# Nanobody designs against the toxin RelE

The target was the addiction module toxin RelE from an unclassified Candidatus Omnitrophota bacterium.

Target sequence (possibly a single domain): MYNLEISPSAFKYLEQLTKKHKNVADRIAYSLDRLRTEPLMGKKLMGELKGLRSLRVGDYRVIYCVVARKILIQVIKIGHRREIYT

Starting nanobody, numbered sequentially like the target: QVQLVESGGGLVQAGGSLRLSCAASGSTSSIRIMGWYRQAPGKERELVAAIYTLGGILYYADSVKGRFTISRDNAKNTVYLQMNSLKPEDTAVYYCAAQLAGLPDSYWGQGTQVTVSS

The two are predicted to dock like this:
């Protein structure tokens, strides 16, 4: 089972969602929990984002990577699908 | 309403370990984030480690990665901070904080002093 760690910026985003859109925050958290047993279920990213994966949660996206040697998932960024790459 | 009670602070030599505890009581079902902040004299309060209670998502400040471990007892709404390889720079008052779903303000504990002597 993988551990989940989160970047400062992604954590701040989740914190704001928890205050303003609690049901979205909960849905994202439950979807991230699935990565602990299914680390590769997010879509592989290409080009400049090679090595990263994107998990879709409704209109939101979670950018993450898998550090297999540490049995660790690093959540890099959380954002709305229209804003995640800006 | 939520109440937070910290324990486990103290004086320890550099290289030593301490384990902080924070027990939450009251209306705890809507807690989503529990974490530890610290404040040294003359410095701003900084977030050290936090856990999102759904799914166990973990945050660590870079200054403590690999040395500190946050964990949660699911049955007791209690979080722990295991602090290993302590340095004098870790000397501070450590505060437990909780953020509830849908609320803008956090709840804070009274703080517990951690002093690391060289």
């Amino acid at each position: 089972m993988y551990n989940l760690e989160i970047s400062p910026s992604a954590f701040k985003y989740l914190e704001q969602l928890t205050k303003k859109h609690k049901n979205v925050a909960d849905r994202i958290a439950y979807s991230l929990d699935r990565l602990r047993t299914e680390p590769l279920m997010g879509k592989k990213l290409m080009g400049e984002l090679k090595g990263l994966r994107s998990l879709r949660v409704g209109d939101y996206r979670v950018i993450y990577c898998v550090v297999a040697r540490k049995i660790l998932i690093q959540v890099i960024k959380i954002g709305h699908r229209r804003e995640i790459y800006t | 309403q939520v109440q937070l009670v910290e324990s486990g602070g103290g004086l320890v030599q550099a290289g030593g370990s301490l384990r902080l505890s924070c027990a939450a009581s009251g209306s705890t079902s809507s807690i989503r984030i529990m974490g530890w902040y610290r404040q040294a004299p003359g410095k701003e309060r900084e977030l050290v480690a936090a856990i999102y209670t759904l799914g166990g998502i973990l945050y660590y400040a870079d200054s403590v990665k690999g040395r500190f471990t946050i964990s949660r007892d699911n049955a007791k709404n209690t979080v722990y901070l295991q602090m290993n390889s302590l340095k004098p720079e870790d000397t501070a008052v450590y505060y437990c904080a909780a953020q509830l779903a849908g609320l803008p303000d956090s709840y804070w504990g009274q703080g517990t002093q951690v002093t690391v002597s060289s």

All structures and effects on binding below are a model's predictions, presumably reasonable but not measured.

## Design 1: R32Q and A50L

In the starting nanobody, the first baseline, R32 of CDR1 lay against target T18 and formed a salt bridge with target D26. A50 of CDR2 touched target F11. Replacing them with glutamine and leucine greatly reduced predicted binding, and the baseline stayed. The model could not place the nanobody reliably. Glutamine cannot form a salt bridge and leucine may have crowded F11, so either could have been responsible.

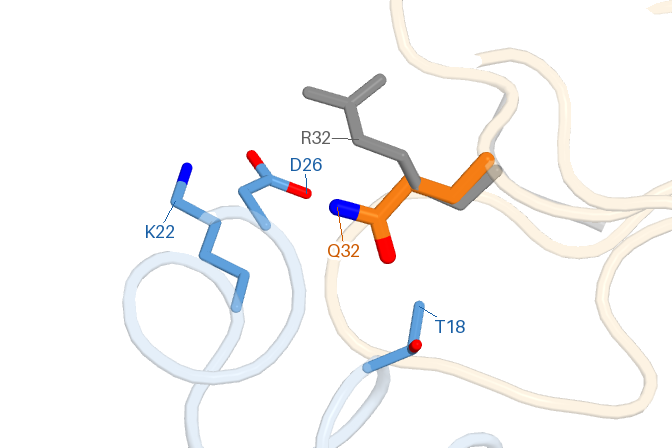
R32Q, laid onto the earlier design's pose, with target T18, K22 and D26 (old side chain gray, new one orange, target residues blue). Dashes in these pictures mark polar contacts in a single prediction; the text goes by what most predictions agree on, which may be fewer bonds.

## Design 2: G55L and G102Y

G55 in CDR2 only brushed target L4, D33 and R36, while G102 in CDR3 made a backbone-to-backbone hydrogen bond with target T18. With leucine and tyrosine in their places, predicted binding was sharply reduced, and neither was kept. No dependable binding orientation emerged. One or both sites may have lacked room for so large a side chain.

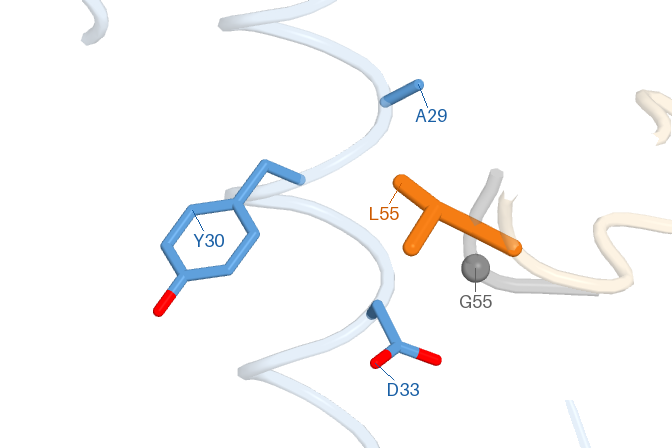
G55L with target A29, Y30 and D33.

## Design 3: Y52V and A101G

Y52 in CDR2 touched target L14 and A29 and hydrogen-bonded to T18 and D26. A101 in CDR3 rested on target K22. Shrinking both improved predicted binding, and this design became the baseline.

V52 retained only the contact with L14, and G101 merely grazed T18 and K22. However, the backbones of binder G55 and G56 gained hydrogen bonds to target R36, although binder R32 also came near the like-charged K22. Smaller side chains may have let CDR2 settle more favorably against the target, outweighing the tyrosine's lost bonds.

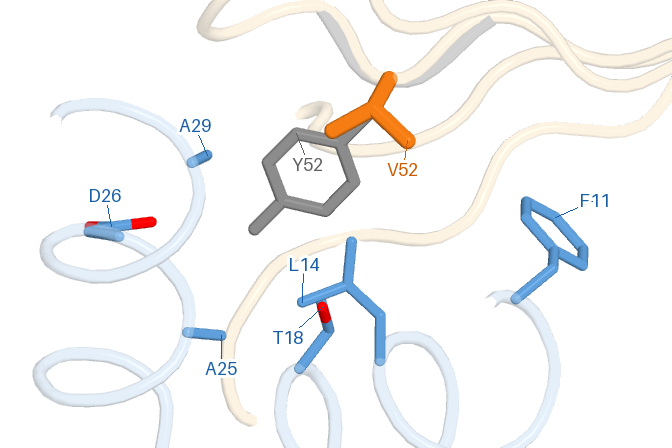
Y52V with target F11, L14, T18, A25, D26 and A29.

## Design 4: G102R and P104T

These CDR3 substitutions replaced G102, with its backbone bond to target T18, and P104, which lightly touched target K19. Predicted binding was greatly reduced, so the baseline stood.

Neither new residue held a lasting contact. Binder L54 gained contact with target A29, but R32 no longer lay against target D26, Q99 left target T18, and G56 lost its bond to target R36. Arginine may have distorted the loop or been repelled by the target's nearby lysines, though removing proline could also have loosened CDR3.

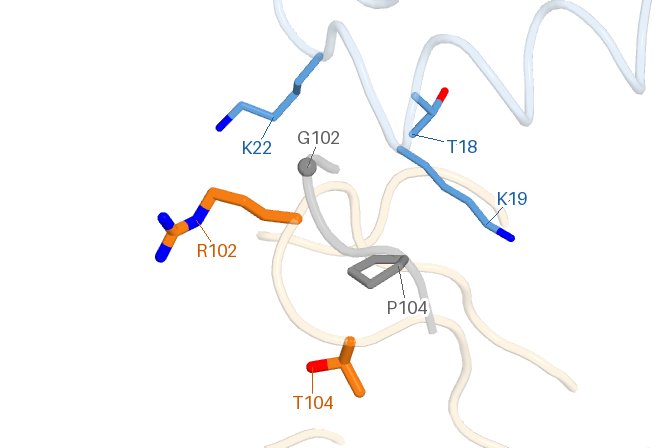
G102R and P104T with target T18, K19 and K22.

## Design 5: G56V and L58N

In CDR2, the backbone of G56 bonded to target R36, and that of L58 paired with the target's strand at L4 and I6. Valine and asparagine here left predicted binding much reduced and were discarded.

V56 leaned on R36, but the backbone bonds from binder positions 55 and 56 were gone, and N58 only skimmed target L4, E5 and I6. Asparagine favors strands less than leucine does, and valine cannot adopt many of glycine's conformations. Either might have upset this backbone pairing.

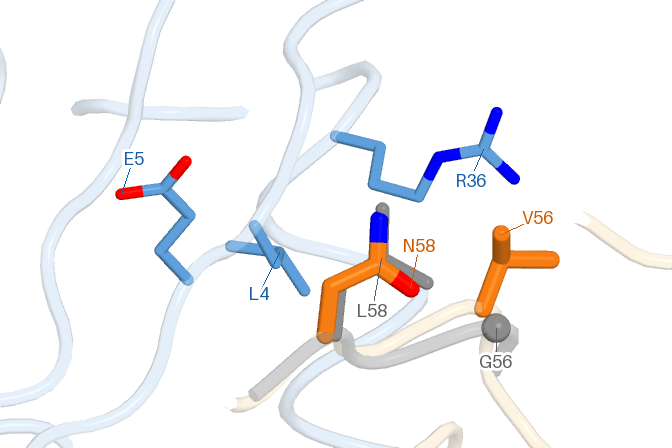
L58N and G56V with target L4, E5 and R36.

## Design 6: G55A and S106Y

Binder G55 made a backbone hydrogen bond to target R36, whereas S106 in CDR3 had no consistent contact. The two substitutions improved predicted binding and were carried into a new baseline.

A55 preserved the R36 bond and added contacts with target A29 and D33. Y106 lay against target E15 and hydrogen-bonded to it. Binder V52 also reached target F11, and L54 reached A29. A methyl group plausibly fitted where design 2's leucine may have been too large, while tyrosine spanned a gap that serine could not. Their separate contributions remained unknown.

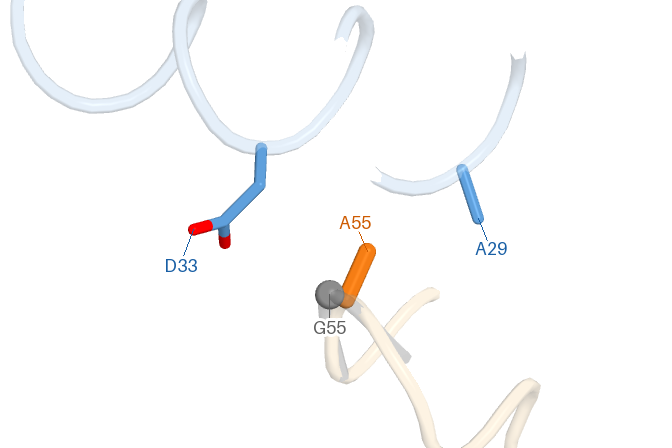
G55A with target A29 and D33.

## Design 7: G101F and G102D

Of these neighboring CDR3 glycines, G101 grazed target T18 and K22, and G102 bonded to the T18 backbone. Predicted binding was strongly reduced by the pair of substitutions, and the baseline was retained.

F101 rested against K22, but D102 lost the backbone bond and made only faint contact with T18, K19 and K22. Binder A55 also left target D33. Since aspartate's charge should suit nearby lysines, loop shape seemed a likelier problem than charge.

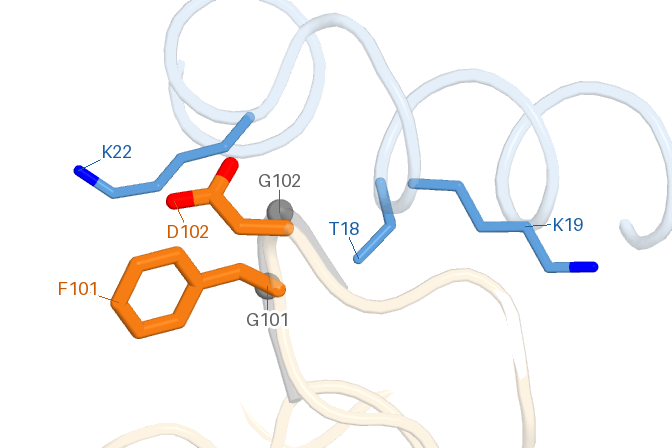
G102D and G101F with target T18, K19 and K22.

## Design 8: G101A and P104E

This design restored alanine at binder position 101, where glycine brushed target T18 and K22, and put glutamate in place of P104, at the edge of target K19. Predicted binding was essentially unchanged, as was the baseline.

A101 regained its contact with K22, and binder R32 was no longer close to that lysine. E104 only grazed K19 and K20. Both substitutions appeared tolerable, though opposing effects could have cancelled.

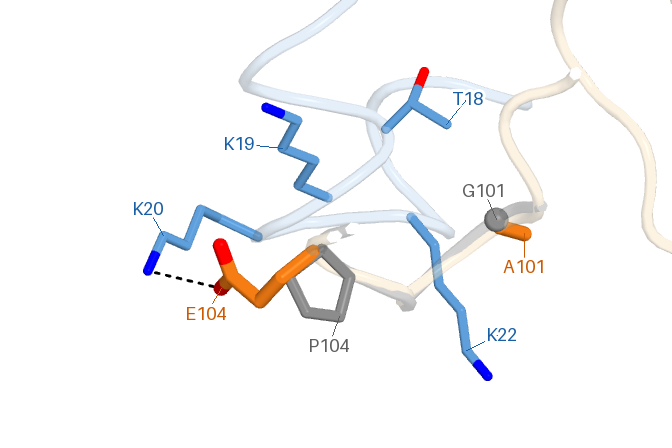
G101A and P104E with target T18, K19, K20 and K22.

## Design 9: I33R and G101W

I33 in CDR1 sat against target F11 and E15, while G101 lightly touched target T18 and K22. Introducing arginine and tryptophan greatly reduced predicted binding, and both were dropped. The model found no trustworthy arrangement of the complex. Arginine might have paired with E15, but it also put a long, charged side chain beside the hydrophobic F11. Tryptophan's bulk was another possible cause.

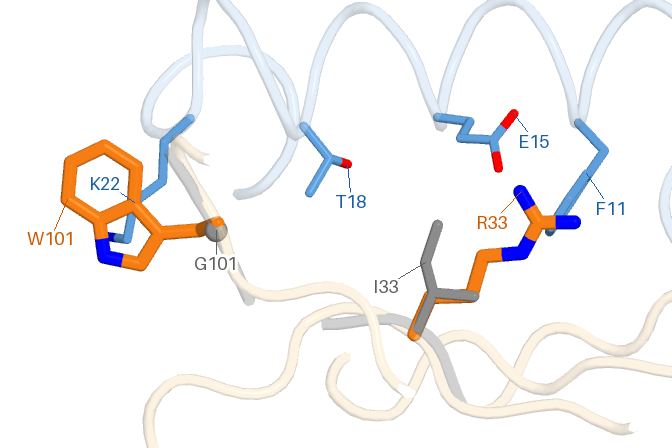
I33R and G101W, laid onto the earlier design's pose, with target F11, E15, T18 and K22.

## Design 10: Q99L and P104E

Q99 in CDR3 hydrogen-bonded to the backbone of target E15 and touched T18 and K19. Binder P104 had only slight contact with K19. With leucine and glutamate, predicted binding was improved, making this the baseline.

L99 gave up the hydrogen bond but stayed against T18 and K19, whose methyl and methylene groups suit a nonpolar partner. E104 now lay along K19 and made a hydrogen bond to it involving the backbone. Because P104E had brought no net gain in design 8, its value may have depended on L99 or G101, or leucine may have supplied most of the benefit.

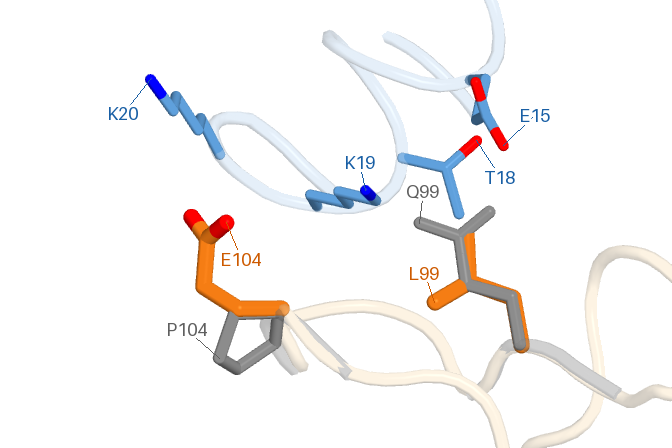
Q99L and P104E with target E15, T18, K19 and K20.

## Design 11: L99F and G102S

Binder L99 covered target T18 and K19, and G102 supplied the backbone bond to T18. Phenylalanine and serine reduced predicted binding, so the baseline held.

F99 extended its contacts to target E15, binder R32 touched target K22, and binder L100 gained a backbone bond to K22. However, S102 lost the T18 bond and E104 lost its bond to K19. Even serine may have disturbed a turn that favored glycine, although the larger F99 could also have shifted the loop.

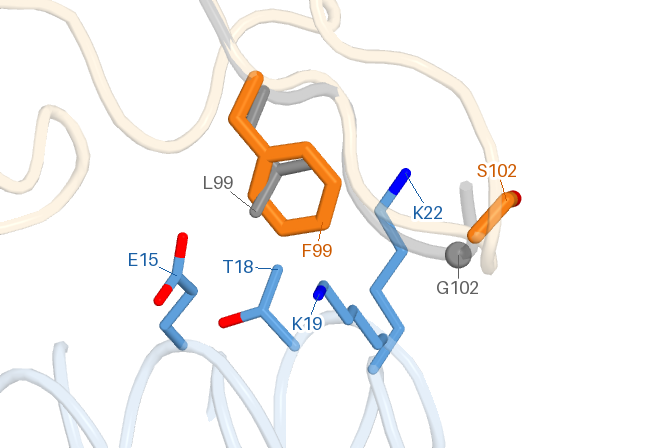
L99F and G102S with target E15, T18, K19 and K22.

## Design 12: I33K and Y106E

Binder I33 touched target F11 and E15, and Y106 both touched and hydrogen-bonded to E15. Predicted binding was heavily reduced with these charged replacements, and neither was adopted. The nanobody's position became uncertain. Lysine probably suited F11 poorly, as arginine may have, and glutamate at 106 would be expected to repel E15.

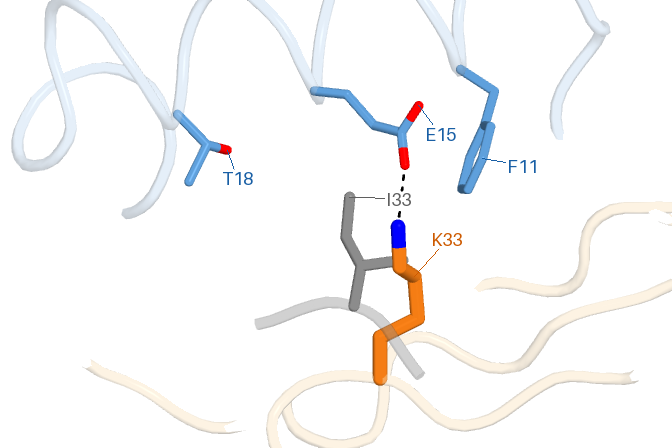
I33K with target F11, E15 and T18.

## Design 13: I33Y and G101Q

Here tyrosine replaced binder I33, beside target F11 and E15, and glutamine replaced G101, which skimmed target T18 and K22. The result was a large reduction in predicted binding, leaving the baseline in place.

Y33 touched F11, L14, E15 and T18 and bonded to the backbones of L14 and E15. Q101 touched K22 and bonded to target D26. Meanwhile, binder R32 moved away from K22 and no longer lay against D26, and L99 left T18. The added contacts did not explain the outcome, but the larger residues may have displaced well-fitted neighbors.

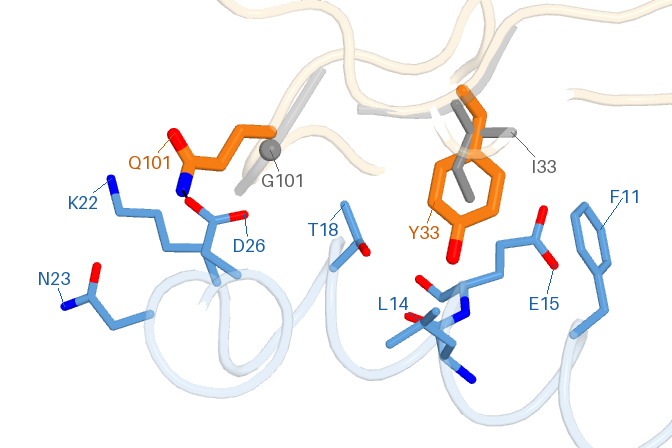
I33Y and G101Q with target F11, L14, E15, T18, K22, N23 and D26.

## Design 14: I33P and L103F

Binder I33 contacted target F11 and E15, whereas L103 in CDR3 only brushed target K19. Proline and phenylalanine greatly reduced predicted binding and were not kept. No reliable complex was obtained. Proline is nonpolar, but it is shorter than isoleucine and constrains the backbone. Given the earlier designs at position 33, it was the likelier cause, though L103F was not tested alone.

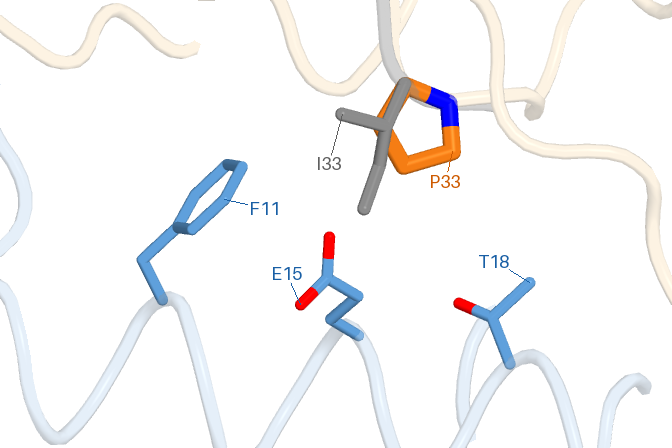
I33P with target F11, E15 and T18.

## Design 15: T28V and L103E

T28 in CDR1 made no persistent contact, and binder L103 just reached target K19. These substitutions left predicted binding about the same, and the baseline remained. V28 stayed clear of the target, and E103 only grazed K19, without a salt bridge. Both positions were probably too peripheral for these changes to matter.

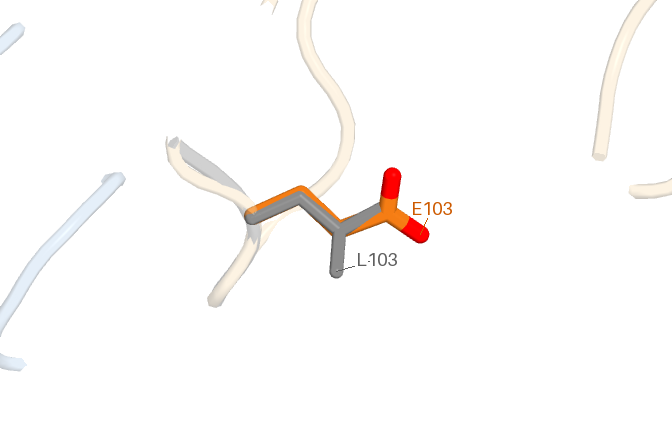
L103E, with no target residue close enough to be drawn.

## Design 16: V52M and E104D

Binder V52 rested on target F11 and L14, and E104 lay against target K19 with a backbone hydrogen bond. Predicted binding was effectively unchanged by methionine and aspartate, so the baseline was kept.

M52 touched the same residues as valine. D104 preserved the K19 bond and traded its close fit against K19 for a salt bridge with target K20. Each substitution conserved its site's chemistry, which probably explained the tolerance.

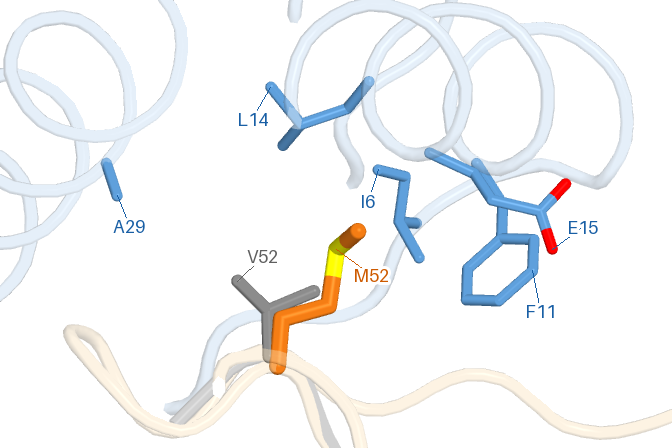
V52M with target I6, F11, L14, E15 and A29.

## The final design

Design 10 was the best overall, carrying Y52V, G55A, Q99L, A101G, P104E and S106Y. Its predicted binding was greatly improved over the start, and its interface was modelled with confidence.

Final sequence: QVQLVESGGGLVQAGGSLRLSCAASGSTSSIRIMGWYRQAPGKERELVAAIVTLAGILYYADSVKGRFTISRDNAKNTVYLQMNSLKPEDTAVYYCAALLGGLEDYYWGQGTQVTVSS

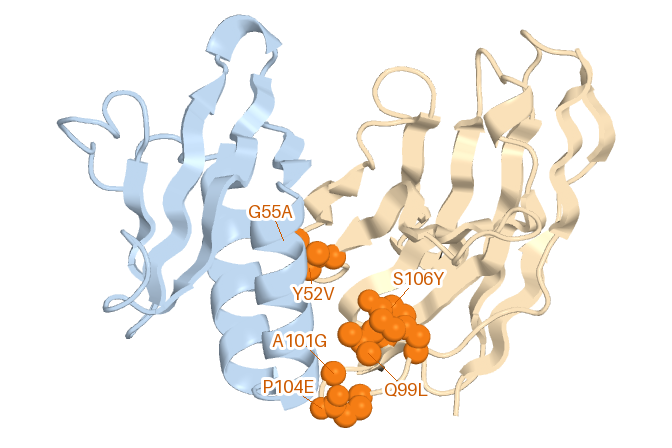
The whole final complex, with the target pale blue, the binder pale orange and side chains that differ from the start as orange spheres.

## What this target wants from a binder

Because substitutions came in pairs, preferences at single positions remained inferences. The predictions favored a hydrophobic surround for target F11, supplied by binder I33, L47, A50, Y59 and valine or methionine at 52. They also favored an intact CDR2 backbone, with L58 paired to the target's strand at L4 and I6, flanked by I57 and Y60, and with small A55 and G56 bonded to target R36.

Along the target's helical surface, the favored partners were binder R32 for a salt bridge to D26, L54 against A29 and Y30, and Y106 for a hydrogen bond to E15. In CDR3, the predictions preferred leucine at 99 against target T18 and K19, glycine or perhaps alanine at 101, glycine at 102 for the T18 backbone bond, and an acidic residue at 104 near K19 and K20.

They argued against replacing binder I33 or G102, since every design that did so had reduced predicted binding. Bulky residues at 50, 55 or 101, loss of R32, and an acid facing target E15 were also suspect. Extra side-chain contacts did not appear to make up for disturbed backbone hydrogen bonds.